# Mutations in a minibinder designed against an EthD domain-containing protein

The target was an EthD domain-containing protein from a Gammaproteobacteria bacterium.

Target sequence: MVKLTICAKRRADLTHEQFDAYWRDEHGPLVRSTTEFSRHIRAYVQCHGVGSAGAFGGGSDWDGIAELWFDDVESMQRAFAEPRYLEVIRPDELKFVDIEGCVSYVSEELKVI

Starting binder sequence: NRESQIAFYIRVIRREIRIYRRKLREVERASSAAAAAEAAEDVEDTLKILRYYIRKLLRLLRSQ

Here is the predicted structure of the unmutated complex.
């Protein structure tokens, strides 16, 4: 089981609220309903930023964090190479995400608590 | 590993090129100015995505 973490940056012409609303209301459901892509995903979690939280509200340039779980790296690569992902999901990301400003990280989880 | 990442980017780039060619034909065959404009936006989106994947592949090839 591997986790893909994507730190997402909004398009410069959007507010954070516009990014949040589109991601929640349009993009999330589109991912779920695009079964050729979503069938590879064991879980998908949207982490919506809550703004500055005092000492921990570091001035991150990220508007949100996506977490997606896959069986392995090969399953993840198959998902992101799916024709329906490339035709439907990836172009939809351009409507609210600055794809050049995002960073991603692939990890294995160790539950400490 | 690096080899499987290279193969992934090549596969995605090939598929994006096919999408790009299909979108170009949609512009050429559009029956109205509105349809042509919409298809042209799809072409621009595909080019942005394609440039992104090409940059990723080139960075991977140069780093090792």
């Amino acid at each position: 089981m591997v986790k893909l973490t994507i730190c997402a940056k909004r398009r410069a012409d959007l507010t954070h609220e516009q990014f949040d609303a589109y991601w929640r209301d349009e993009h999330g459901p589109l991912v779920r309903s695009t079964t050729e892509f979503s069938r590879h995903i064991r879980a998908y979690v949207q982490c919506h930023g809550v703004g500055s939280a005092g000492a921990f509200g570091g001035g991150s340039d990220w508007d949100g964090i996506a977490e997606l779980w896959f069986d392995d790296v090969e399953s993840m690569q198959r998902a992101f190479a799916e024709p329906r992902y490339l035709e439907v999901i990836r172009p939809d990301e351009l409507k609210f995400v600055d794809i050049e400003g995002c960073v991603s990280y692939v990890s294995e989880e160790l539950k400490v608590i | 590993n690096r080899e499987s990442q290279i193969a992934f980017y090549i596969r995605v780039i090939r598929r994006e090129i096919r999408i790009y060619r299909r979108k170009l034909r949609e512009v050429e065959r559009a029956s109205s100015a509105a349809a042509a404009a919409e298809a042209a936006e799809d072409v621009e989106d595909t080019l942005k995505i394609l440039r992104y994947y090409i940059r990723k592949l080139l960075r991977l090839l140069r780093s090792q």

All structures and binding changes described here were computed predictions, not measurements.

## The two binder helices, from target Gln77 to Glu100

Mutant 1, Q5F/E16D/R22F, was predicted to be strongly unfavorable for binding. In helix 1 of the starting binder, Gln5 grazed target Gln77, Glu16 lay against target Leu86, and Arg22 formed a salt bridge with target Glu87. The mutant could not be placed reliably on the target. Phenylalanine cannot form that salt bridge, and aspartate may have brought its charge too close to the leucine, but these effects were not separated. The starting design remained the running best.

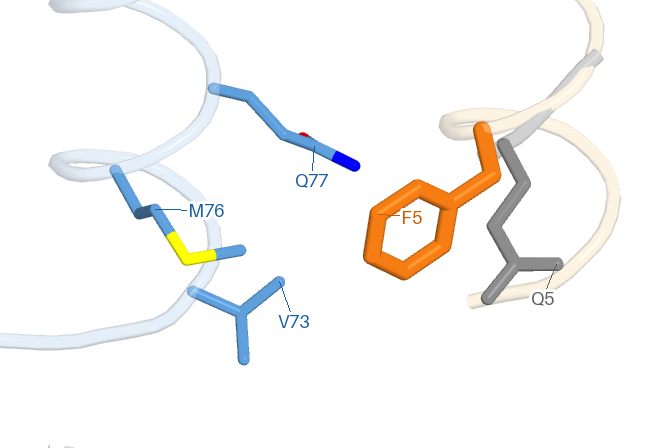
Q5F near target Val73, Met76 and Gln77, with the old side chain in gray, the new one in orange and target residues in blue. Each close-up shows one of several predicted models, with close polar atoms joined by dashes; the text follows the consensus of the predictions, so the two can differ.

With R15K/I49V/Y52F, predicted affinity decreased, and the mutant was set aside. Lys15 retained the arginine's contacts with the target's Ala81 backbone and Leu86. On helix 2, the smaller Val49 still met target Arg90 and Leu94 but no longer reached Pro91, while Phe52 kept Arg90 and Ile99 and added Glu100. Binder Phe8 also lost target Ala81, and binder Tyr53 lost its hydrogen bond to target Arg90, suggesting a looser fit across both helices.

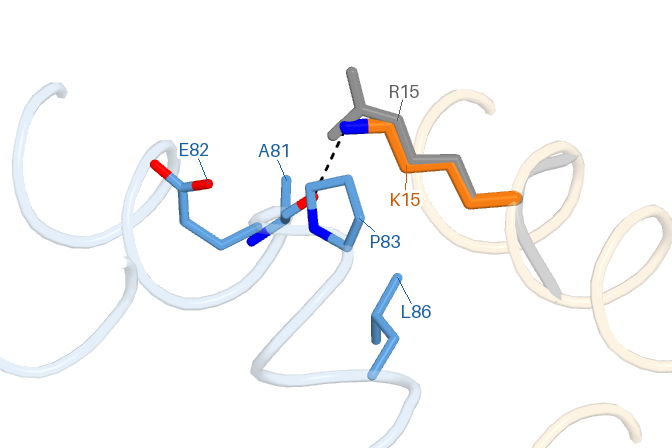
R15K beside target Ala81, Glu82, Pro83 and Leu86.

If tested, A33R/T46Q/R55K was expected to come out ahead of the running best. All three mutations lay in helix 2. Positions 33 and 46 had no persistent target contact before or after, and Lys55 preserved the arginine's salt bridge with target Glu100. On helix 1, Arg11 gained target Ala81 and Arg15 gained target Pro83, while the polar links from Ser4 to target Gln77, Arg15 to the Ala81 backbone and Arg22 to Glu87 disappeared. This exchange did not clearly explain the gain. The mutant became the running best, with all three mutations carried forward.

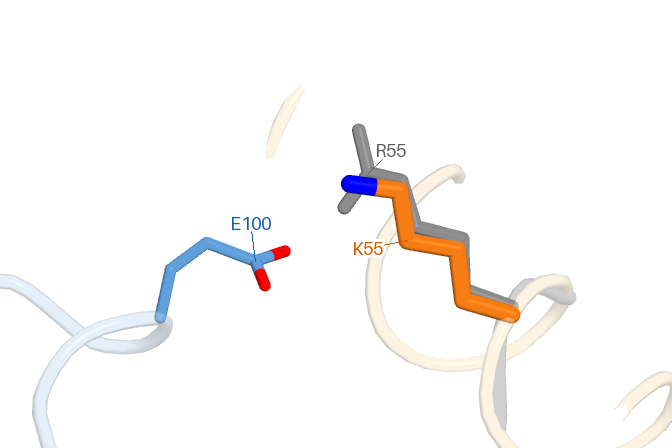
R55K facing target Glu100.

## Helix 2 beside target Leu94

Q5M/V43A/K48E left the binder about as potent as the running best in the prediction. Met5, like the glutamine, only brushed target Gln77, and position 43 stayed out of steady contact. Glu48 rested on target Leu94 as the lysine had, probably because both side chains offer a nonpolar stem. The polar links lost in mutant 3 returned, and binder Arg15 left target Pro83. The mutations were not retained.

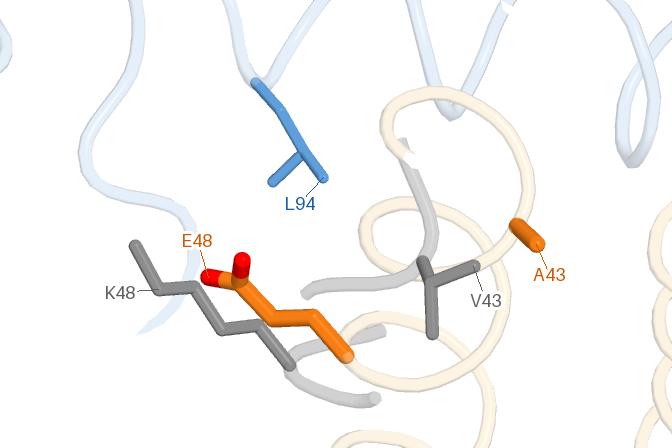
K48E and V43A, shown with target Leu94.

Following D42E/K48E, the target was predicted to be bound far worse than by the running best. Binder position 42 made no steady target contact as either acid, Glu48 again met target Leu94, and the only loss was between binder Arg11 and target Ala81. Since K48E had been tolerated in mutant 4, suspicion fell on D42E or the pairing, but the contacts did not account for so large a drop. The running best was unchanged.

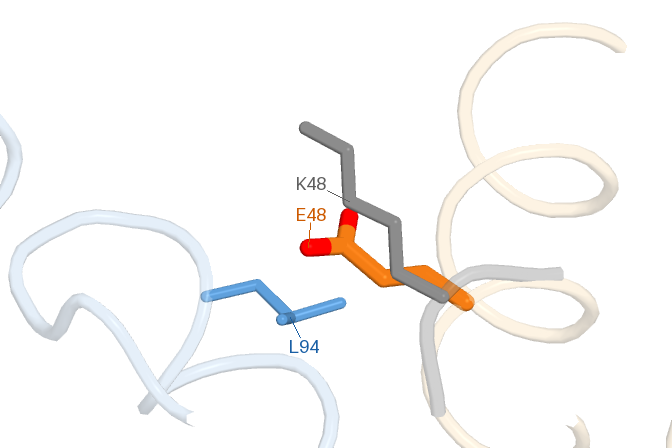
K48E next to target Leu94.

S4D/I49F was computed to be highly unfavorable for binding and was discarded. Binder Ser4 had lightly touched target Gln77, whereas Ile49 had been seated against target Arg90 and Leu94. No dependable binding mode emerged for the mutant. A phenyl ring may have been too bulky for the isoleucine's site, although the added charge at position 4 could also have contributed.

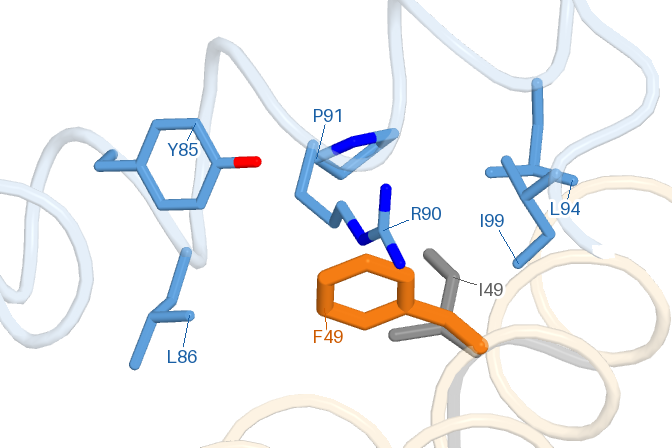
I49F, with the mutant superimposed on the earlier design's pose, among target Tyr85, Leu86, Arg90, Pro91, Leu94 and Ile99.

## Helix 1 along target Ala81, Leu86 and Glu87

With R11T/R15Y/K55M, predicted affinity stayed roughly the same. Binder Thr11 gave up the arginine's contact with target Ala81. Tyr15 covered target Pro83 and Leu86 as Arg15 had, and replaced a salt bridge to Glu87 with packing and a hydrogen bond. Met55 lost the salt bridge to target Glu100, while binder Tyr52 gained target Arg90. Either these charge pairs contributed little or the new contacts offset their loss. The running best was kept.

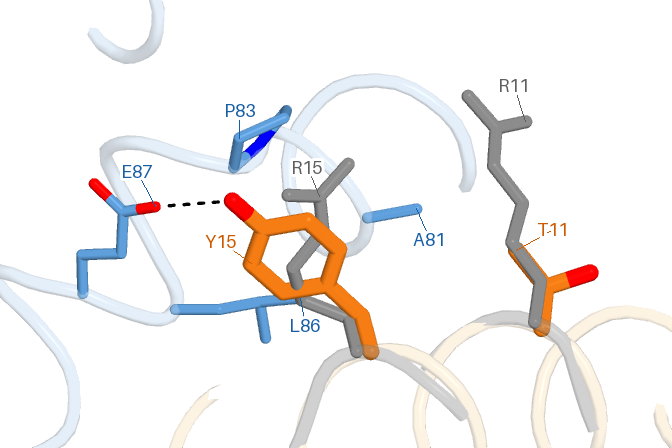
R15Y and R11T near target Ala81, Pro83, Leu86 and Glu87.

F8H/Y52V was expected to fall far behind the running best if tested, and was not adopted. Binder Phe8 had spanned target Gln77, Phe80 and Ala81, but the smaller, more polar histidine reached only Ala81. Val52 kept target Ile99 and added Glu100. Binder Lys48 and Arg51 gained contacts in that same region, whereas Arg11 and Val12 lost target Ala81 and Glu16 lost target Leu86. The binder appeared to have tipped toward helix 2, weakening the nonpolar packing of helix 1.

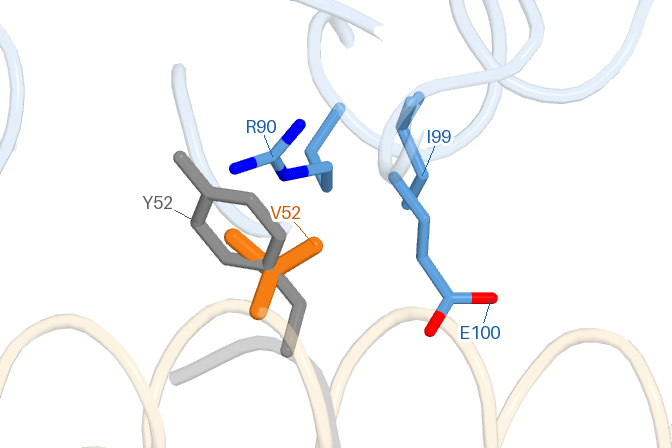
Y52V beside target Arg90, Ile99 and Glu100.

R15K/D45N/Y53P rendered the binder much less potent in the prediction. In the running best, Arg15 engaged target Pro83, Leu86 and Glu87, Asp45 met target Leu94, and Tyr53 hydrogen-bonded to target Arg90. The mutant had no well-defined placement and was dropped. Proline was a plausible cause, since it removes the tyrosine hydroxyl and tends to break a helix, but it was not examined alone.

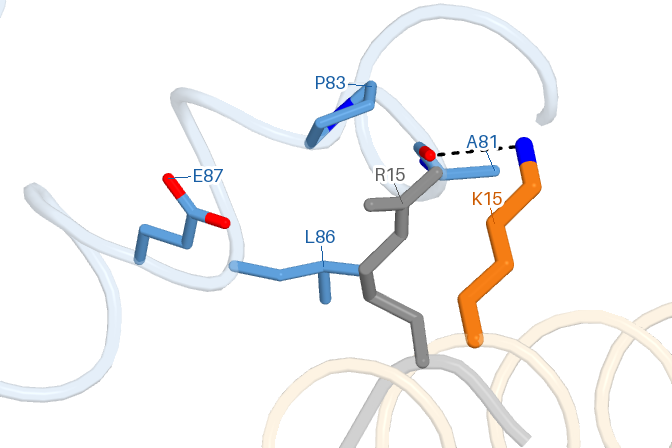
R15K with target Ala81, Pro83, Leu86 and Glu87.

Following R11A/E16D, modelled binding was far worse than that of the running best, which stayed in place. Binder Arg11 had contacted target Ala81, and Glu16 had contacted target Leu86. As in mutant 1, which shared E16D, the binder could not be positioned with confidence. Because the Arg11 contact had been expendable in mutant 7, aspartate was the likelier culprit. It offers less nonpolar stem than glutamate for covering a leucine.

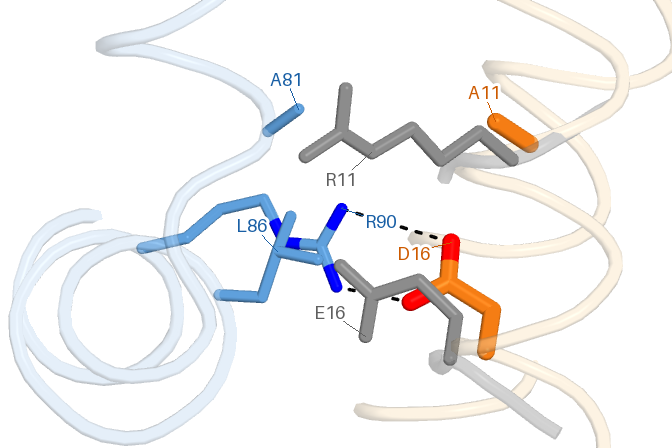
E16D and R11A near target Ala81, Leu86 and Arg90.

S4Q/I19P was predicted to be very unfavorable for binding. Gln4 skimmed target Gln77 much as the serine had. Pro19 kept target Glu87 but lost the isoleucine's contact with Leu86, and may have distorted helix 1. Binder Phe8, Arg15 and Lys48 lost target Ala81, Pro83 and Leu94, respectively. Renewed links from binder Arg15 to the target's Ala81 backbone, Arg22 to Glu87 and Ile49 to Pro91 did not compensate, and the mutant was set aside.

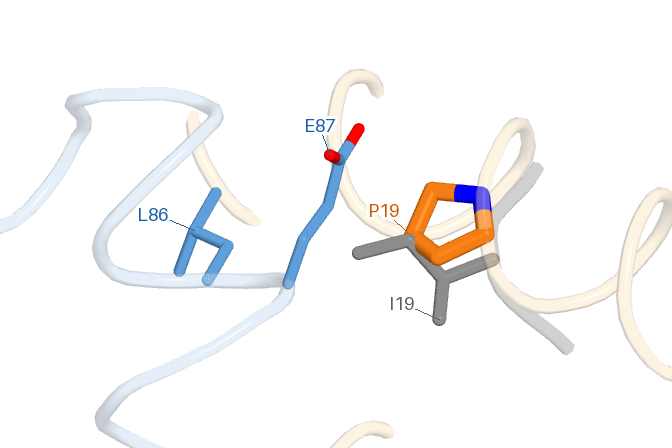
I19P against target Leu86 and Glu87.

With E16V/K48E, predicted affinity increased. Binder Val16 kept the contact with target Leu86, and Glu48 kept that with target Leu94. Binder Arg15 traded target Pro83 and Leu86 for a hydrogen bond to the Ala81 backbone, and the links from Ser4 to target Gln77 and Arg22 to target Glu87 returned. Those links had also returned in mutant 4 without benefit, so the gain more plausibly came from replacing an acid with a nonpolar side chain beside Leu86, although E16V was not isolated. Both mutations entered the new running best.

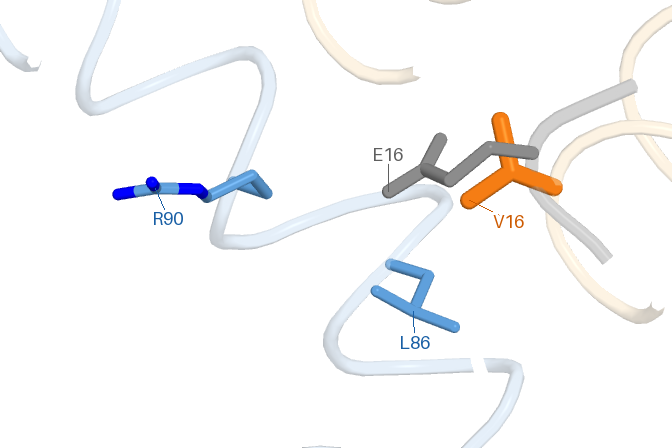
E16V beside target Leu86 and Arg90.

## The target surface around Leu86 and Pro91

If tested, S4Y/I19N/D45H was expected to finish well behind the running best. Binder Tyr4 lost the serine's hydrogen bond to target Gln77. Polar Asn19 only skimmed target Pro83, Leu86 and Glu87, where isoleucine had packed against the latter two. His45 preserved the aspartate's contacts with target Pro91 and Leu94, but binder Tyr53 lost its hydrogen bond to target Arg90. Together with mutant 11, this suggested a need for nonpolar bulk at position 19. The mutant was not retained.

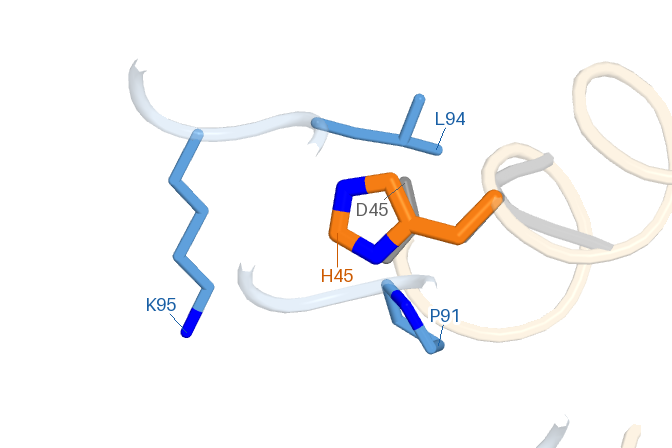
D45H near target Pro91, Leu94 and Lys95.

R15W/D45Y/Q46A made the binder less potent in the prediction and was not carried forward. Trp15 lay on target Pro83 and Leu86 in place of the arginine's hydrogen bond to the Ala81 backbone. Tyr45 kept target Pro91 and Leu94 and extended to Lys95. Ala46 could not make the hydrogen bond that Gln46 formed with the target's Leu86 backbone in the running best, and binder Lys23 lost packing against target Glu87. The added aromatic surface apparently did not repay these losses.

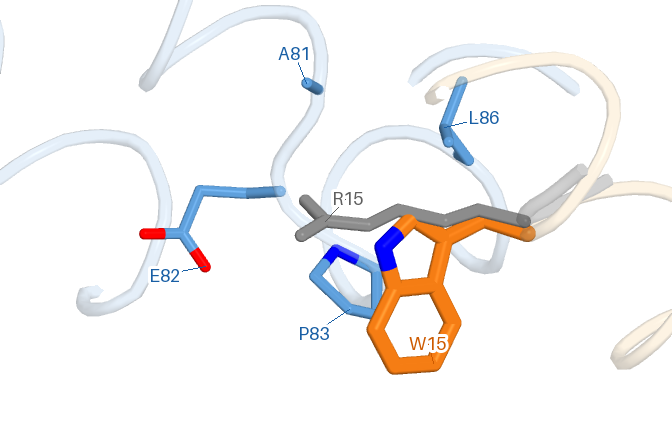
R15W beside target Ala81, Glu82, Pro83 and Leu86.

Following F8P/V12I/Y53L, the target was predicted to be bound much more weakly than by the running best. Binder Pro8 merely grazed target Gln77, giving up the phenylalanine's coverage of Phe80 and Ala81. Ile12 matched the valine's contacts with target Ala81 and Leu86, but Leu53 retained neither the tyrosine's packing on Leu86 nor its hydrogen bond to Arg90. Binder Ser4 lost its bond to target Gln77, and Lys23 disengaged from target Glu87. Removing an aromatic anchor from each helix probably caused the decline, and the mutant was discarded.

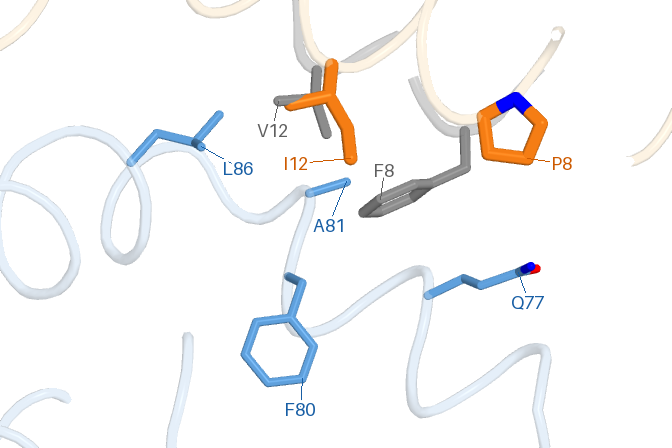
V12I and F8P with target Gln77, Phe80, Ala81 and Leu86.

R15Q/K55R was computed to be approximately neutral for binding. Binder Gln15 rested on target Leu86 instead of hydrogen-bonding to the Ala81 backbone, and Arg55 maintained the salt bridge with target Glu100. Binder Phe8 lost its contact with Ala81. As in mutant 7, position 15 did not appear to require a positive charge. The running best was unchanged.

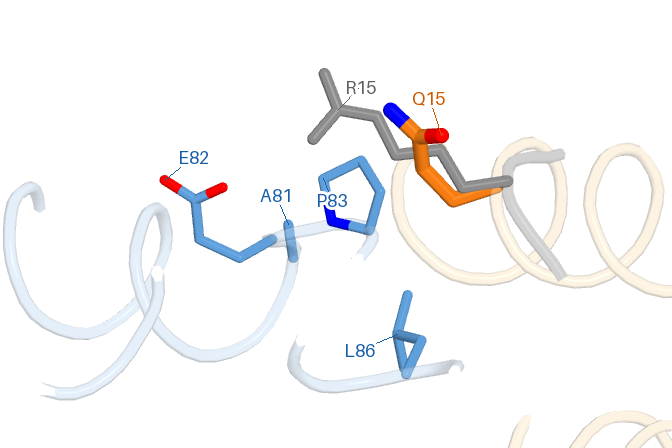
R15Q near target Ala81, Glu82, Pro83 and Leu86.

With R11L/R33A/Q46M, predicted affinity changed little, and the running best was kept. Binder Leu11, like the arginine, only brushed target Ala81, and position 33 remained without steady contact. Met46 exchanged the hydrogen bond to the target's Leu86 backbone for glancing contacts with Leu86 and Pro91, and binder Asp45 lost Pro91. Neither Arg33 nor the Gln46 hydrogen bond therefore seemed essential.

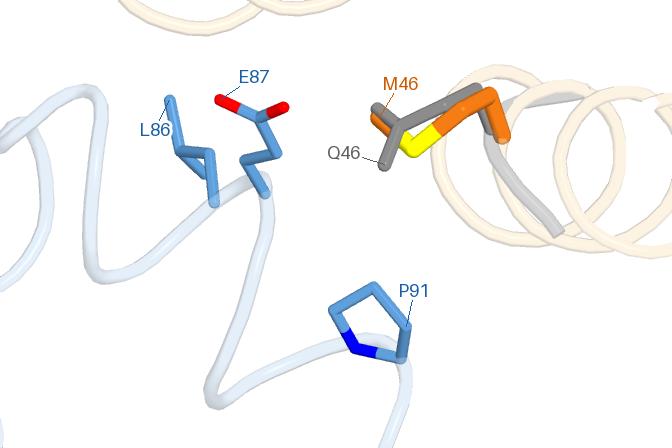
Q46M beside target Leu86, Glu87 and Pro91.

S4A/V12N/K55M was expected to trail the running best by a wide margin if tested, and was not adopted. Binder Ala4 lost the hydrogen bond to target Gln77. Asn12 scarcely reached target Leu86, whereas valine had packed against both Ala81 and Leu86. Met55 touched target Glu100 without a salt bridge. Binder Arg15 gained packing on Ala81 and Leu86, but Phe8 lost Gln77, Phe80 and Ala81 altogether. Since K55M and loss of the Ser4 bond had each been tolerated elsewhere, a polar residue at position 12 was the likeliest cause.

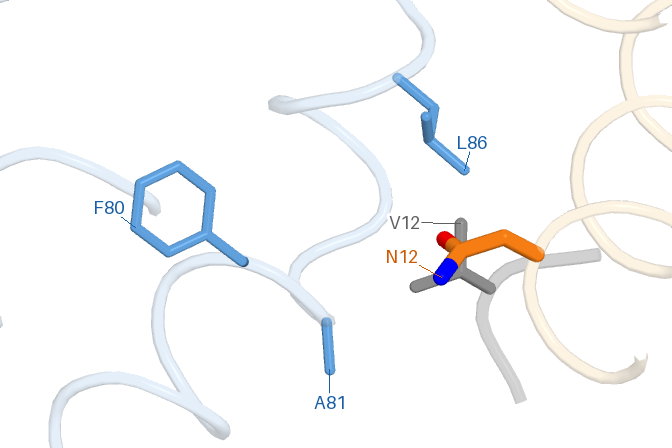
V12N near target Phe80, Ala81 and Leu86.

## The complete interface

The best design overall was mutant 12, which carried E16V/A33R/T46Q/K48E/R55K relative to the start. It was predicted to bind far better than the starting design, and its interface was modelled with confidence.

Final binder sequence: NRESQIAFYIRVIRRVIRIYRRKLREVERASSRAAAAEAAEDVEDQLEILRYYIKKLLRLLRSQ

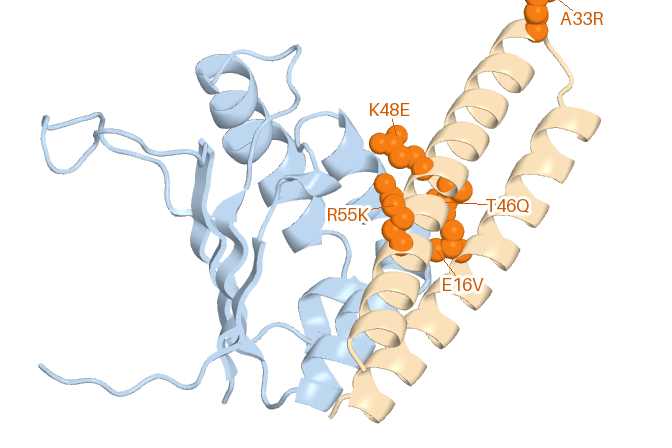
The whole final complex, with the target in pale blue, the binder in pale orange and side chains that differ from the start as orange spheres.

## What the target wants from a binder

The predictions favored continuous nonpolar coverage of target Phe80, Ala81 and Leu86 by binder helix 1. This came from an aromatic ring at Phe8 and aliphatic side chains at Val12, Val16 and Ile19. On helix 2, they favored medium-sized Ile49 against target Arg90, Pro91 and Leu94, aromatic Tyr52 over Arg90 and Ile99, and Tyr53 meeting Leu86 while hydrogen-bonding to Arg90. Because mutations were always combined, these individual preferences remained inferences.

The polar rim appeared more adaptable. The best design paired binder Arg22 and Lys23 with target Glu87, Lys55 with Glu100, and Ser4 with Gln77, but no polar link was shown to be indispensable. Binder position 15 accepted tyrosine or glutamine, position 46 accepted methionine, and position 48 met target Leu94 with either charge.

The predictions argued against proline within the binder's helices, aspartate at position 16, asparagine at 12 or 19, loss of the large rings at 8, 52 or 53, and either shrinking or enlarging Ile49. D42E also warranted caution, despite making no steady contact with the target.